# Mutations in a minibinder against a YCII-related domain-containing protein from Harpellales

Target sequence: MNTISLAFSSTRKLLQANNMNKYLIVVKDFADSECLSRRLSVRQRHMEGAKIIKQNQVLDIGGAILDESQDDKMSGSFLIVNADSVEDVRTLLKNDIYGQSRVWDVENAQITKIKVAPL

Starting binder sequence: MDLEMLERIQRAARRYNHLKHQYQHGGSASASSVASALRPLKKVLKVGLRFFEREAKKLRERMKKNGDTSLSSSRLLTEYHLTVWPIKRFLRKN

A model of the two together, with the target as the first chain:
């Protein structure tokens, strides 16, 4: 981690608060025939962003939603994130390359506050 | 410029966190001294919020204009957004 990356992470830690909520996100991809192409073309950049938000404990887990009726075609994403509010979650989705590239239909994302069982 | 802004936030946050910790653990800090450290922290956080939102917007526009698909630019854009989040949270809660 270089000097500037360390400064970013240190700043976040100094502002860190307890009691973040957990949200389950289900966001569908847009339905147009070109959407899957857009998703694949930006996937590597999406994965780099996902690694950073996971390393900073914003993202717990994420993956693709598959459409069984279309031979398991990728049709959306699910995520579990730590955030203060639904508004913060929507901002995270909008800023993601999938949001910026019109892969995710962010306006219609399902964002639900959850509690993970302490197994 | 990023580093300078981050260091300004860090100094103010460390001062506030130190006084808050002393107050909570029966040290020499008073409630009024904690409040006096909170005000300048909120001020620098408001400046930082505008700064990092502007930097993120500029970077995104530059990436579009130049066709920049590099991983390093994508990482920096994410760093900006992840810095804005805790600032907004802090300002809402305090």
């Amino acid at each position: 981690m270089n000097t500037i990356s360390l400064a970013f992470s240190s700043t976040r830690k100094l502002l860190q608060a307890n009691n973040m909520n957990k949200y389950l996100i289900v966001v569908k991809d847009f339905a147009d025939s070109e959407c899957l192409s857009r998703r694949l073309s930006v996937r590597q950049r999406h994965m780099e962003g996902a690694k950073i938000i996971k390393q900073n404990q914003v993202l717990d887990i994420g993956g693709a939603i598959l459409d069984e009726s279309q031979d398991d075609k990728m049709s959306g994403s699910f995520l579990i994130v730590n955030a203060d509010s639904v508004e913060d979650v929507r901002t995270l989705l909008k800023n993601d390359i999938y949001g910026q590239s019109r892969v995710w239909d962010v306006e219609n994302a399902q964002i639900t506050k959850i509690k993970v069982a302490p197994l | 410029m990023d580093l300078e802004m981050l260091e300004r936030i860090q100094r103010a946050a460390r001062r506030y966190n130190h006084l808050k910790h002393q107050y909570q653990h029966g040290g020499s800090a008073s409630a009024s001294s904690v409040a006096s450290a909170l005000r300048p922290l909120k001020k620098v956080l408001k400046v930082g919020l505008r700064f990092f939102e502007r930097e993120a917007k500029k970077l995104r526009e530059r990436m579009k204009k130049n066709g920049d698909t590099s991983l390093s630019s994508s990482r920096l854009l994410t760093e900006y957004h992840l810095t804005v989040w805790p600032i907004k949270r802090f300002l809402r809660k305090n």

All structures and effects described here are computational predictions for the binding interface, and none has been measured.

## L82->M + W85->K

In helix 3 of the binder, L82 packs against target R12, I52, I53 and N56, and W85 against target V58, A83, D88 and L92. The modeled complex suggests that this pair loosens binding relative to the starting design, which remains the incumbent (the best design so far). The binder shifts, M82 retains only target R12, and K85 has no stable partner. Flexible side chains probably fill this largely nonpolar surface less well.

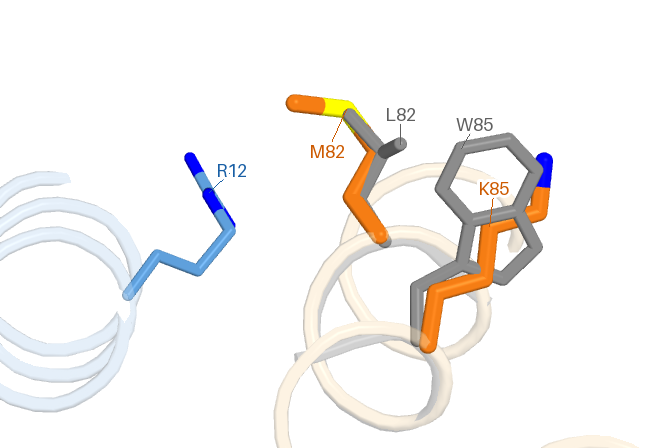
L82->M + W85->K near target R12, with the old binder overlaid on the new pose (old side chains gray, new orange, target blue). Throughout, dashed lines are the polar contacts of just the one model drawn; the description keeps to bonds found in a majority of the models.

## R89->V + R92->H

Near the end of helix 3, binder R89 lies against target A17 and M20 and forms a salt bridge with target D84, while binder R92 bridges target D84 and D88. With both mutations, the complex is predicted to form less readily. V89 only grazes target D84 and H92 makes no lasting contact. This acidic patch appears to prefer long, positively charged side chains.

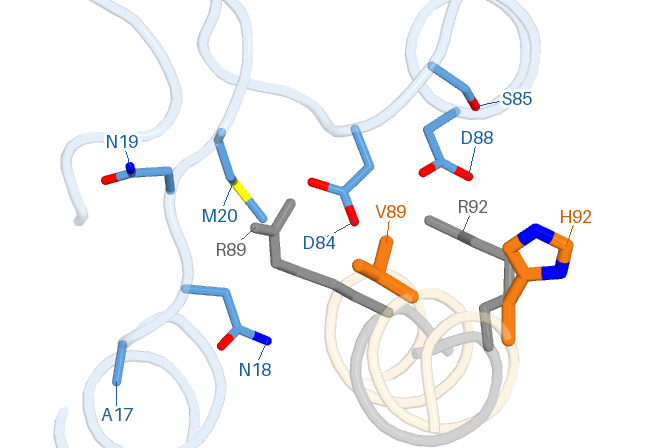
R89->V + R92->H beside target A17, M20, D84 and D88.

## Q10->R + L71->I

Binder Q10, in helix 1, hydrogen-bonds to target T11 and the backbone of target A7. Binder L71, in helix 3, rests on target Q44 and R45. Together the mutations leave predicted binding about as it is, and neither is kept. R10 preserves both hydrogen bonds, and I71 holds the same partners while adding target E48. Each probably does its predecessor's job.

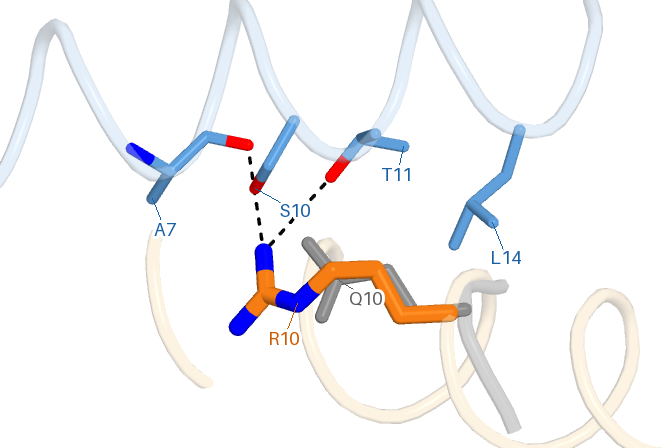
Q10->R with target A7, S10, T11 and L14.

## T69->Q

T69 sits in the binder loop before helix 3 and touches target R45. The model rates T69->Q as probably neutral, and the incumbent stays. Q69 meets the same arginine, suggesting some tolerance at this position. Binder R60 loses its contact with target Q100 at no evident cost.

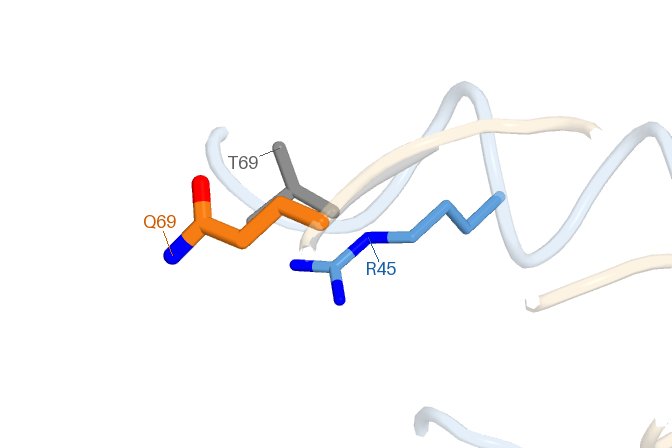
T69->Q next to target R45.

## R75->Y

Binder R75, in helix 3, forms a salt bridge with target E48 and packs against target I52. The change to tyrosine is predicted to hurt binding. Y75 keeps target I52 and hydrogen-bonds to target S5, but the salt bridge disappears, as does a backbone hydrogen bond between binder E79 and target R12. The rigid ring may fit poorly here, although the cause is uncertain.

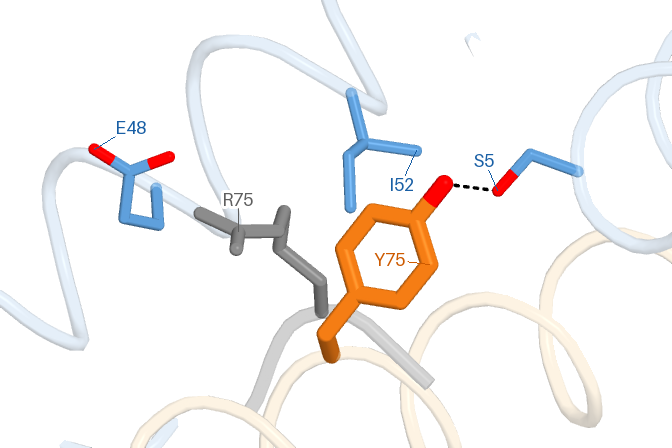
R75->Y among target S5, E48 and I52.

## L6->D

L6, in binder helix 1, packs against target A7, F8 and T11. Predicted binding after L6->D is greatly reduced, and no reliable pose emerges. Aspartate is short and charged, and burying it against this mostly nonpolar face of the target helix would probably be costly.

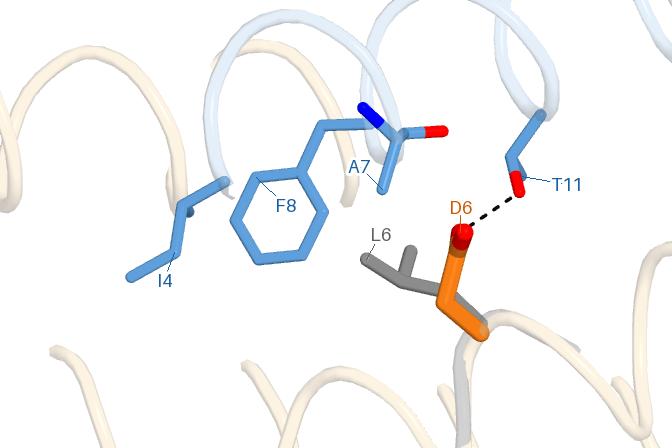
L6->D facing target I4, A7, F8 and T11.

## R75->I + H81->Q

In helix 3, binder R75 contacts target E48 and I52, and binder H81 touches target N95. The modeled complex suggests little change in binding, so the incumbent is retained. I75 keeps only target I52, while Q81 hydrogen-bonds to target N95 and packs against target T91 and L92. Either the salt bridge to target E48 is dispensable or the new contacts offset its loss.

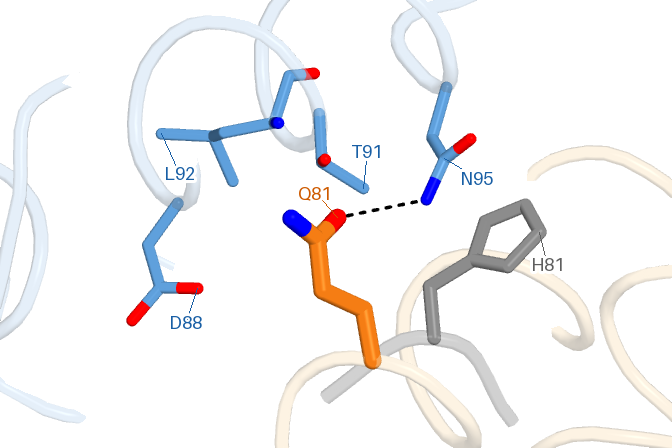
H81->Q with target D88, T91, L92 and N95.

## T78->Q + K93->R

Binder T78, midway along helix 3, rests on target G49 and I52. Binder K93, at the helix's end, pairs with target D84. With these mutations the complex is predicted to form far more readily, and the variant becomes the incumbent.

Q78 hydrogen-bonds to the target backbone at R45 and G49. R93 keeps the salt bridge and adds a hydrogen bond to the backbone of target N18. Binder W85 also gains contacts with target T91 and the backbone of target D88. Longer polar side chains plausibly reach backbone groups that were out of range, but neither mutation can be credited alone.

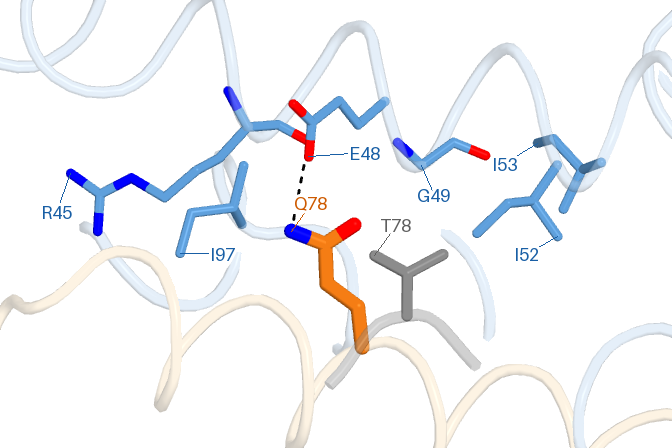
T78->Q near target R45, E48, G49 and I52.

## R60->Q + T69->D

Binder R60, in helix 2, hydrogen-bonds to target Q100, and binder T69 now makes a backbone hydrogen bond with target R45. The pair strengthens predicted binding and is carried forward. Q60 and D69 keep those same bonds, binder L3 picks up target T3, and binder Q78 loses target G49. These contacts do not clearly explain the gain, though a less positive binder surface near target R45 may help.

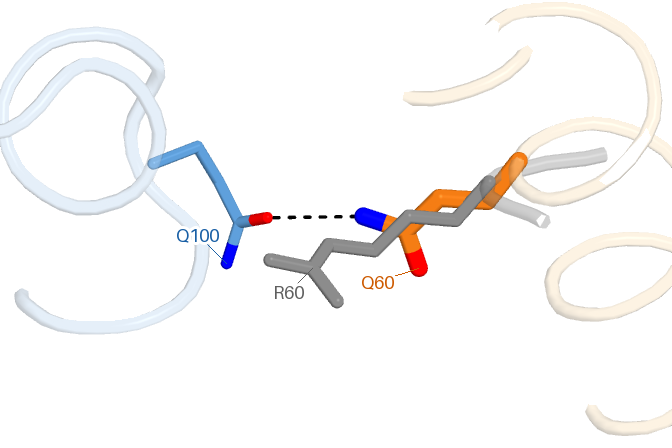
R60->Q beside target Q100.

## Q10->L + L71->N

Binder Q10 hydrogen-bonds to target A7 and T11 and packs against target L14, while binder L71 lies on target R45. By the model, this variant is probably a much worse binder. L10 still packs against the target helix, but its side chain cannot hydrogen-bond, and N71 scarcely reaches target R45. The tolerated Q10->R + L71->I preserved both the bonds and the packing, so either loss could be responsible.

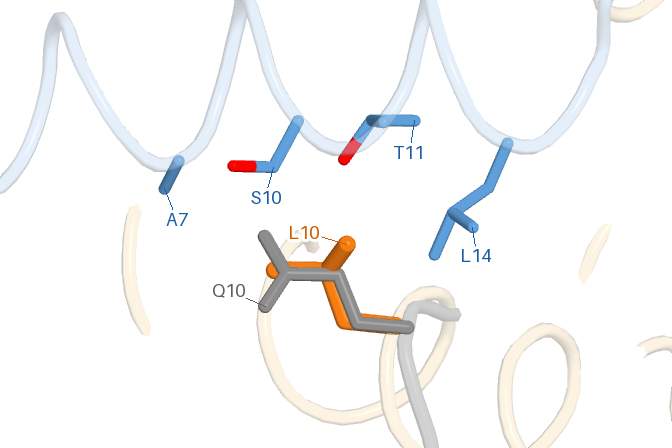
Q10->L against target A7, S10, T11 and L14.

## R75->E + Q78->H

Binder R75 pairs with target E48, and binder Q78 hydrogen-bonds to the backbone of target R45. The double change is predicted to hurt binding severely. Neither new residue holds a stable contact, and binder W85 loses some of its own. Since a variant with isoleucine at 75 is tolerated, repulsion between binder E75 and target E48, or the loss of glutamine at 78, may matter more than the missing salt bridge.

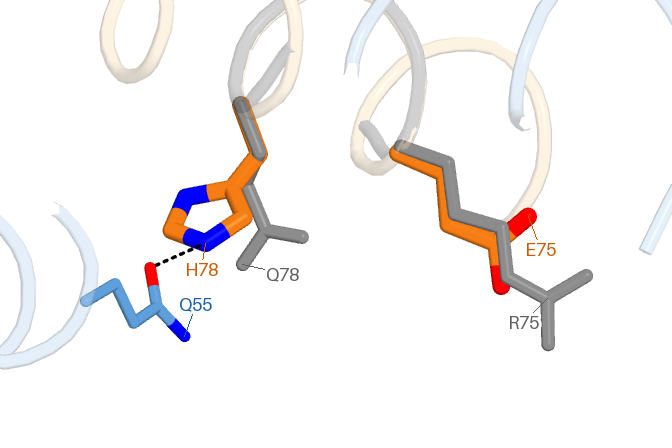
R75->E + Q78->H with target Q55, the old binder overlaid on the new pose.

## R89->K + R93->Q

Binder R89 hydrogen-bonds to the backbone of target L15 and packs against target A17, M20 and D84. Binder R93 engages target D84 and the backbone of target N18. Predicted binding after these mutations is sharply reduced. K89 forms a salt bridge with target D84 but loses the backbone bond, and Q93 finds no steady partner. Arginine's branched tip may be valuable because it offers both charge and several hydrogen-bond donors.

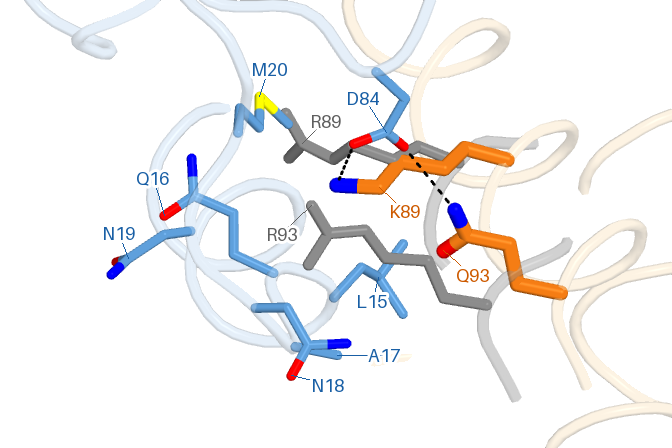
R89->K + R93->Q near target L15 to M20 and D84.

## Q10->A + L45->Q

Binder Q10 hydrogen-bonds to target A7 and T11, and binder L45, in helix 2, packs against target L15. The modeling suggests that this pair loosens binding drastically, with no dependable pose. Alanine removes the side-chain hydrogen bonds, while glutamine puts a polar group at a hydrophobic contact. Either could destabilize the interface.

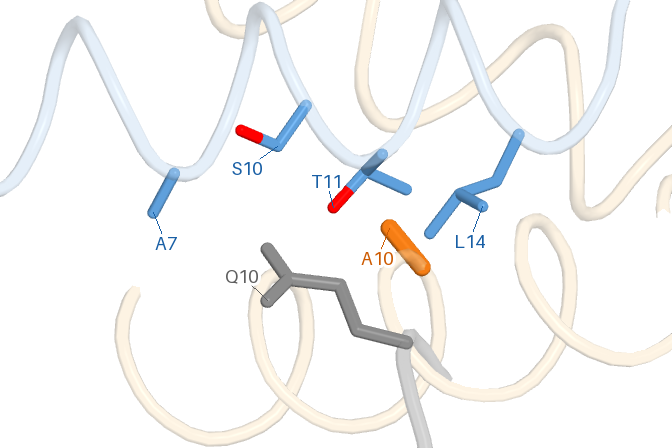
Q10->A with target A7, S10, T11 and L14, the variant overlaid on the earlier design's pose.

## L71->S + E79->S

Binder L71 lies on target R45. Binder E79, in helix 3, packs against target F8 and forms a salt bridge with target R12. With two serines, the complex is expected to form far less readily. S71 merely brushes target E48, and S79 keeps target F8 but loses the salt bridge. Serine is probably too small for the packing role and lacks the charge for the pairing one.

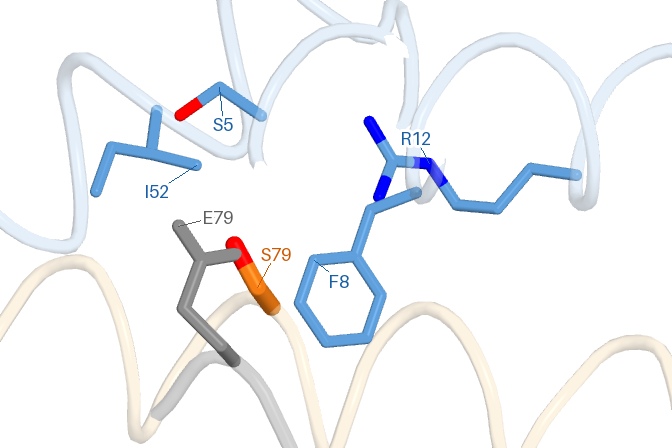
E79->S among target S5, F8, R12 and I52.

## P86->F

P86, within binder helix 3, makes only marginal contact with target R12 and L15. The mutation strengthens predicted binding, and this variant takes over as the incumbent. F86 packs against target R12, L15, N56 and V58, although binder D69 and Q78 lose their hydrogen bonds to target R45. The ring likely fills space that proline left empty, and removing a proline may also steady the helix.

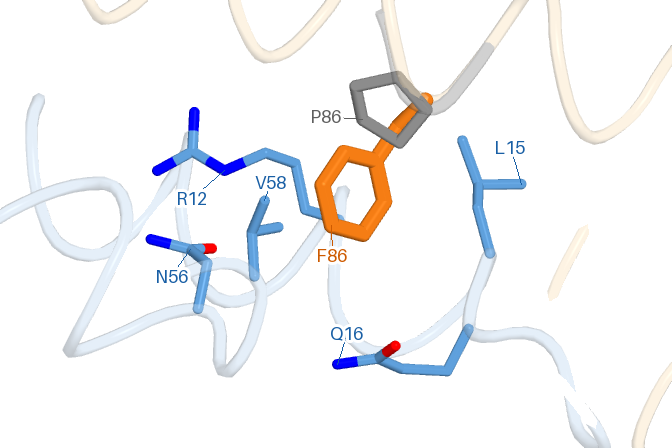
P86->F with target R12, L15, Q16, N56 and V58.

## S74->R + E79->Y

Binder S74, in helix 3, touches target R45. Binder E79 now contacts target S5, F8 and I52 as well as pairing with target R12. The model marks this variant as probably a far worse binder. R74 gains a salt bridge with target E48, and Y79 keeps its other partners but loses target R12. That loss is shared with the E79->S variant and is a plausible cause, though neither variant isolates it.

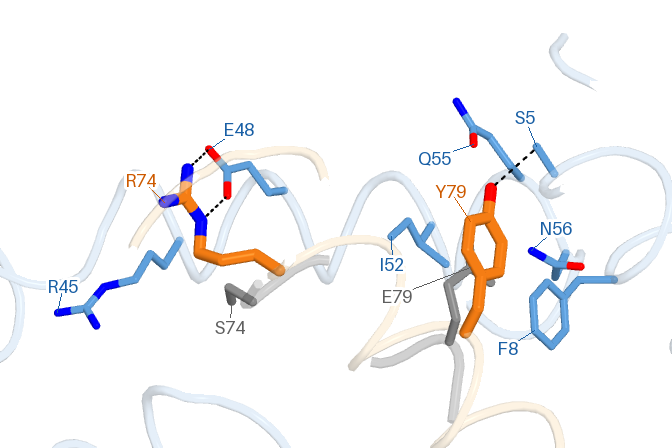
S74->R + E79->Y near target S5, F8, R45, E48 and I52.

## R14->K + F86->M

Binder R14, in helix 1, rests on target L14, and binder F86 sits among target R12, L15, N56 and V58. The change is predicted to be about neutral for binding and is not adopted. K14 keeps target L14, while M86 packs against target R12 and Q16. A sizable nonpolar side chain may therefore suffice at 86, even without a ring.

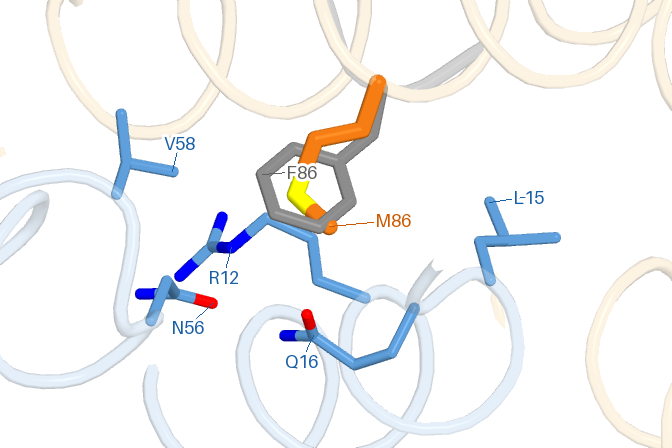
F86->M with target R12, L15, Q16, N56 and V58.

## R92->K

Binder R92, in helix 3, forms a salt bridge with target D88. Predicted binding after R92->K is essentially unchanged, and the incumbent stands. K92 makes the same bridge, suggesting that either basic residue serves here.

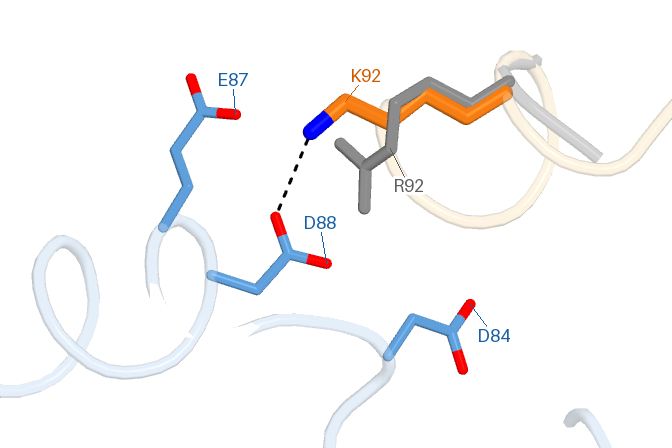
R92->K near target D84, E87 and D88.

## The best design and what the target favors

The best design carries R60->Q + T69->D + T78->Q + P86->F + K93->R. It has a confidently modeled interface and is predicted to bind far better than the starting design.

Final binder sequence: MDLEMLERIQRAARRYNHLKHQYQHGGSASASSVASALRPLKKVLKVGLRFFEREAKKLQERMKKNGDDSLSSSRLLQEYHLTVWFIKRFLRRN

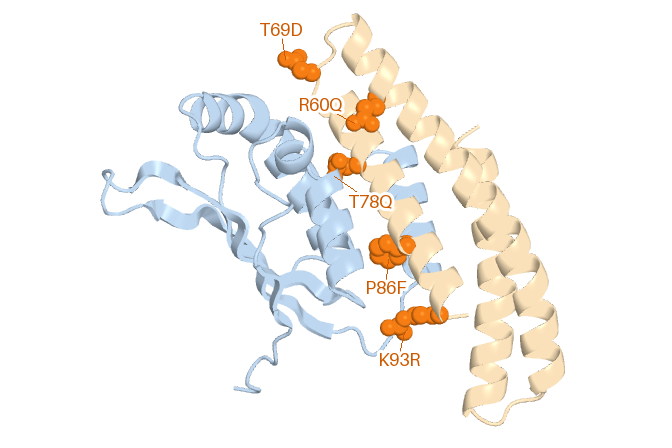
The final complex, with the target pale blue, the binder pale orange and the mutated side chains as orange spheres.

The predictions favor nonpolar packing along the target helix bearing F8, T11, L14 and L15. Binder L6 is the clearest case, supported by L45, with glutamine or arginine at binder position 10 supplying hydrogen bonds. Binder helix 3 appears to need hydrophobic bulk: L82 near target I53, W85 against target V58 and L92, phenylalanine or methionine at 86, and leucine or isoleucine at 71 beside target R45.

Around this packing, the models favor binder E79 opposite target R12, arginines at binder 89 and 93 by target D84 and the nearby backbone, and either arginine or lysine at binder 92 facing target D88. Binder Q60, D69 and Q78 belong to the favorable variants, but their individual roles are unresolved, and the latter two hold no steady contact in the final model.

The predictions argue against charged or polar residues at the hydrophobic contacts, tyrosine or glutamate at binder 75, and removal of the charges facing target R12, D84 and D88. Much of this evidence comes from paired mutations, so it is firmest for binder positions tested alone, such as 6 and 86.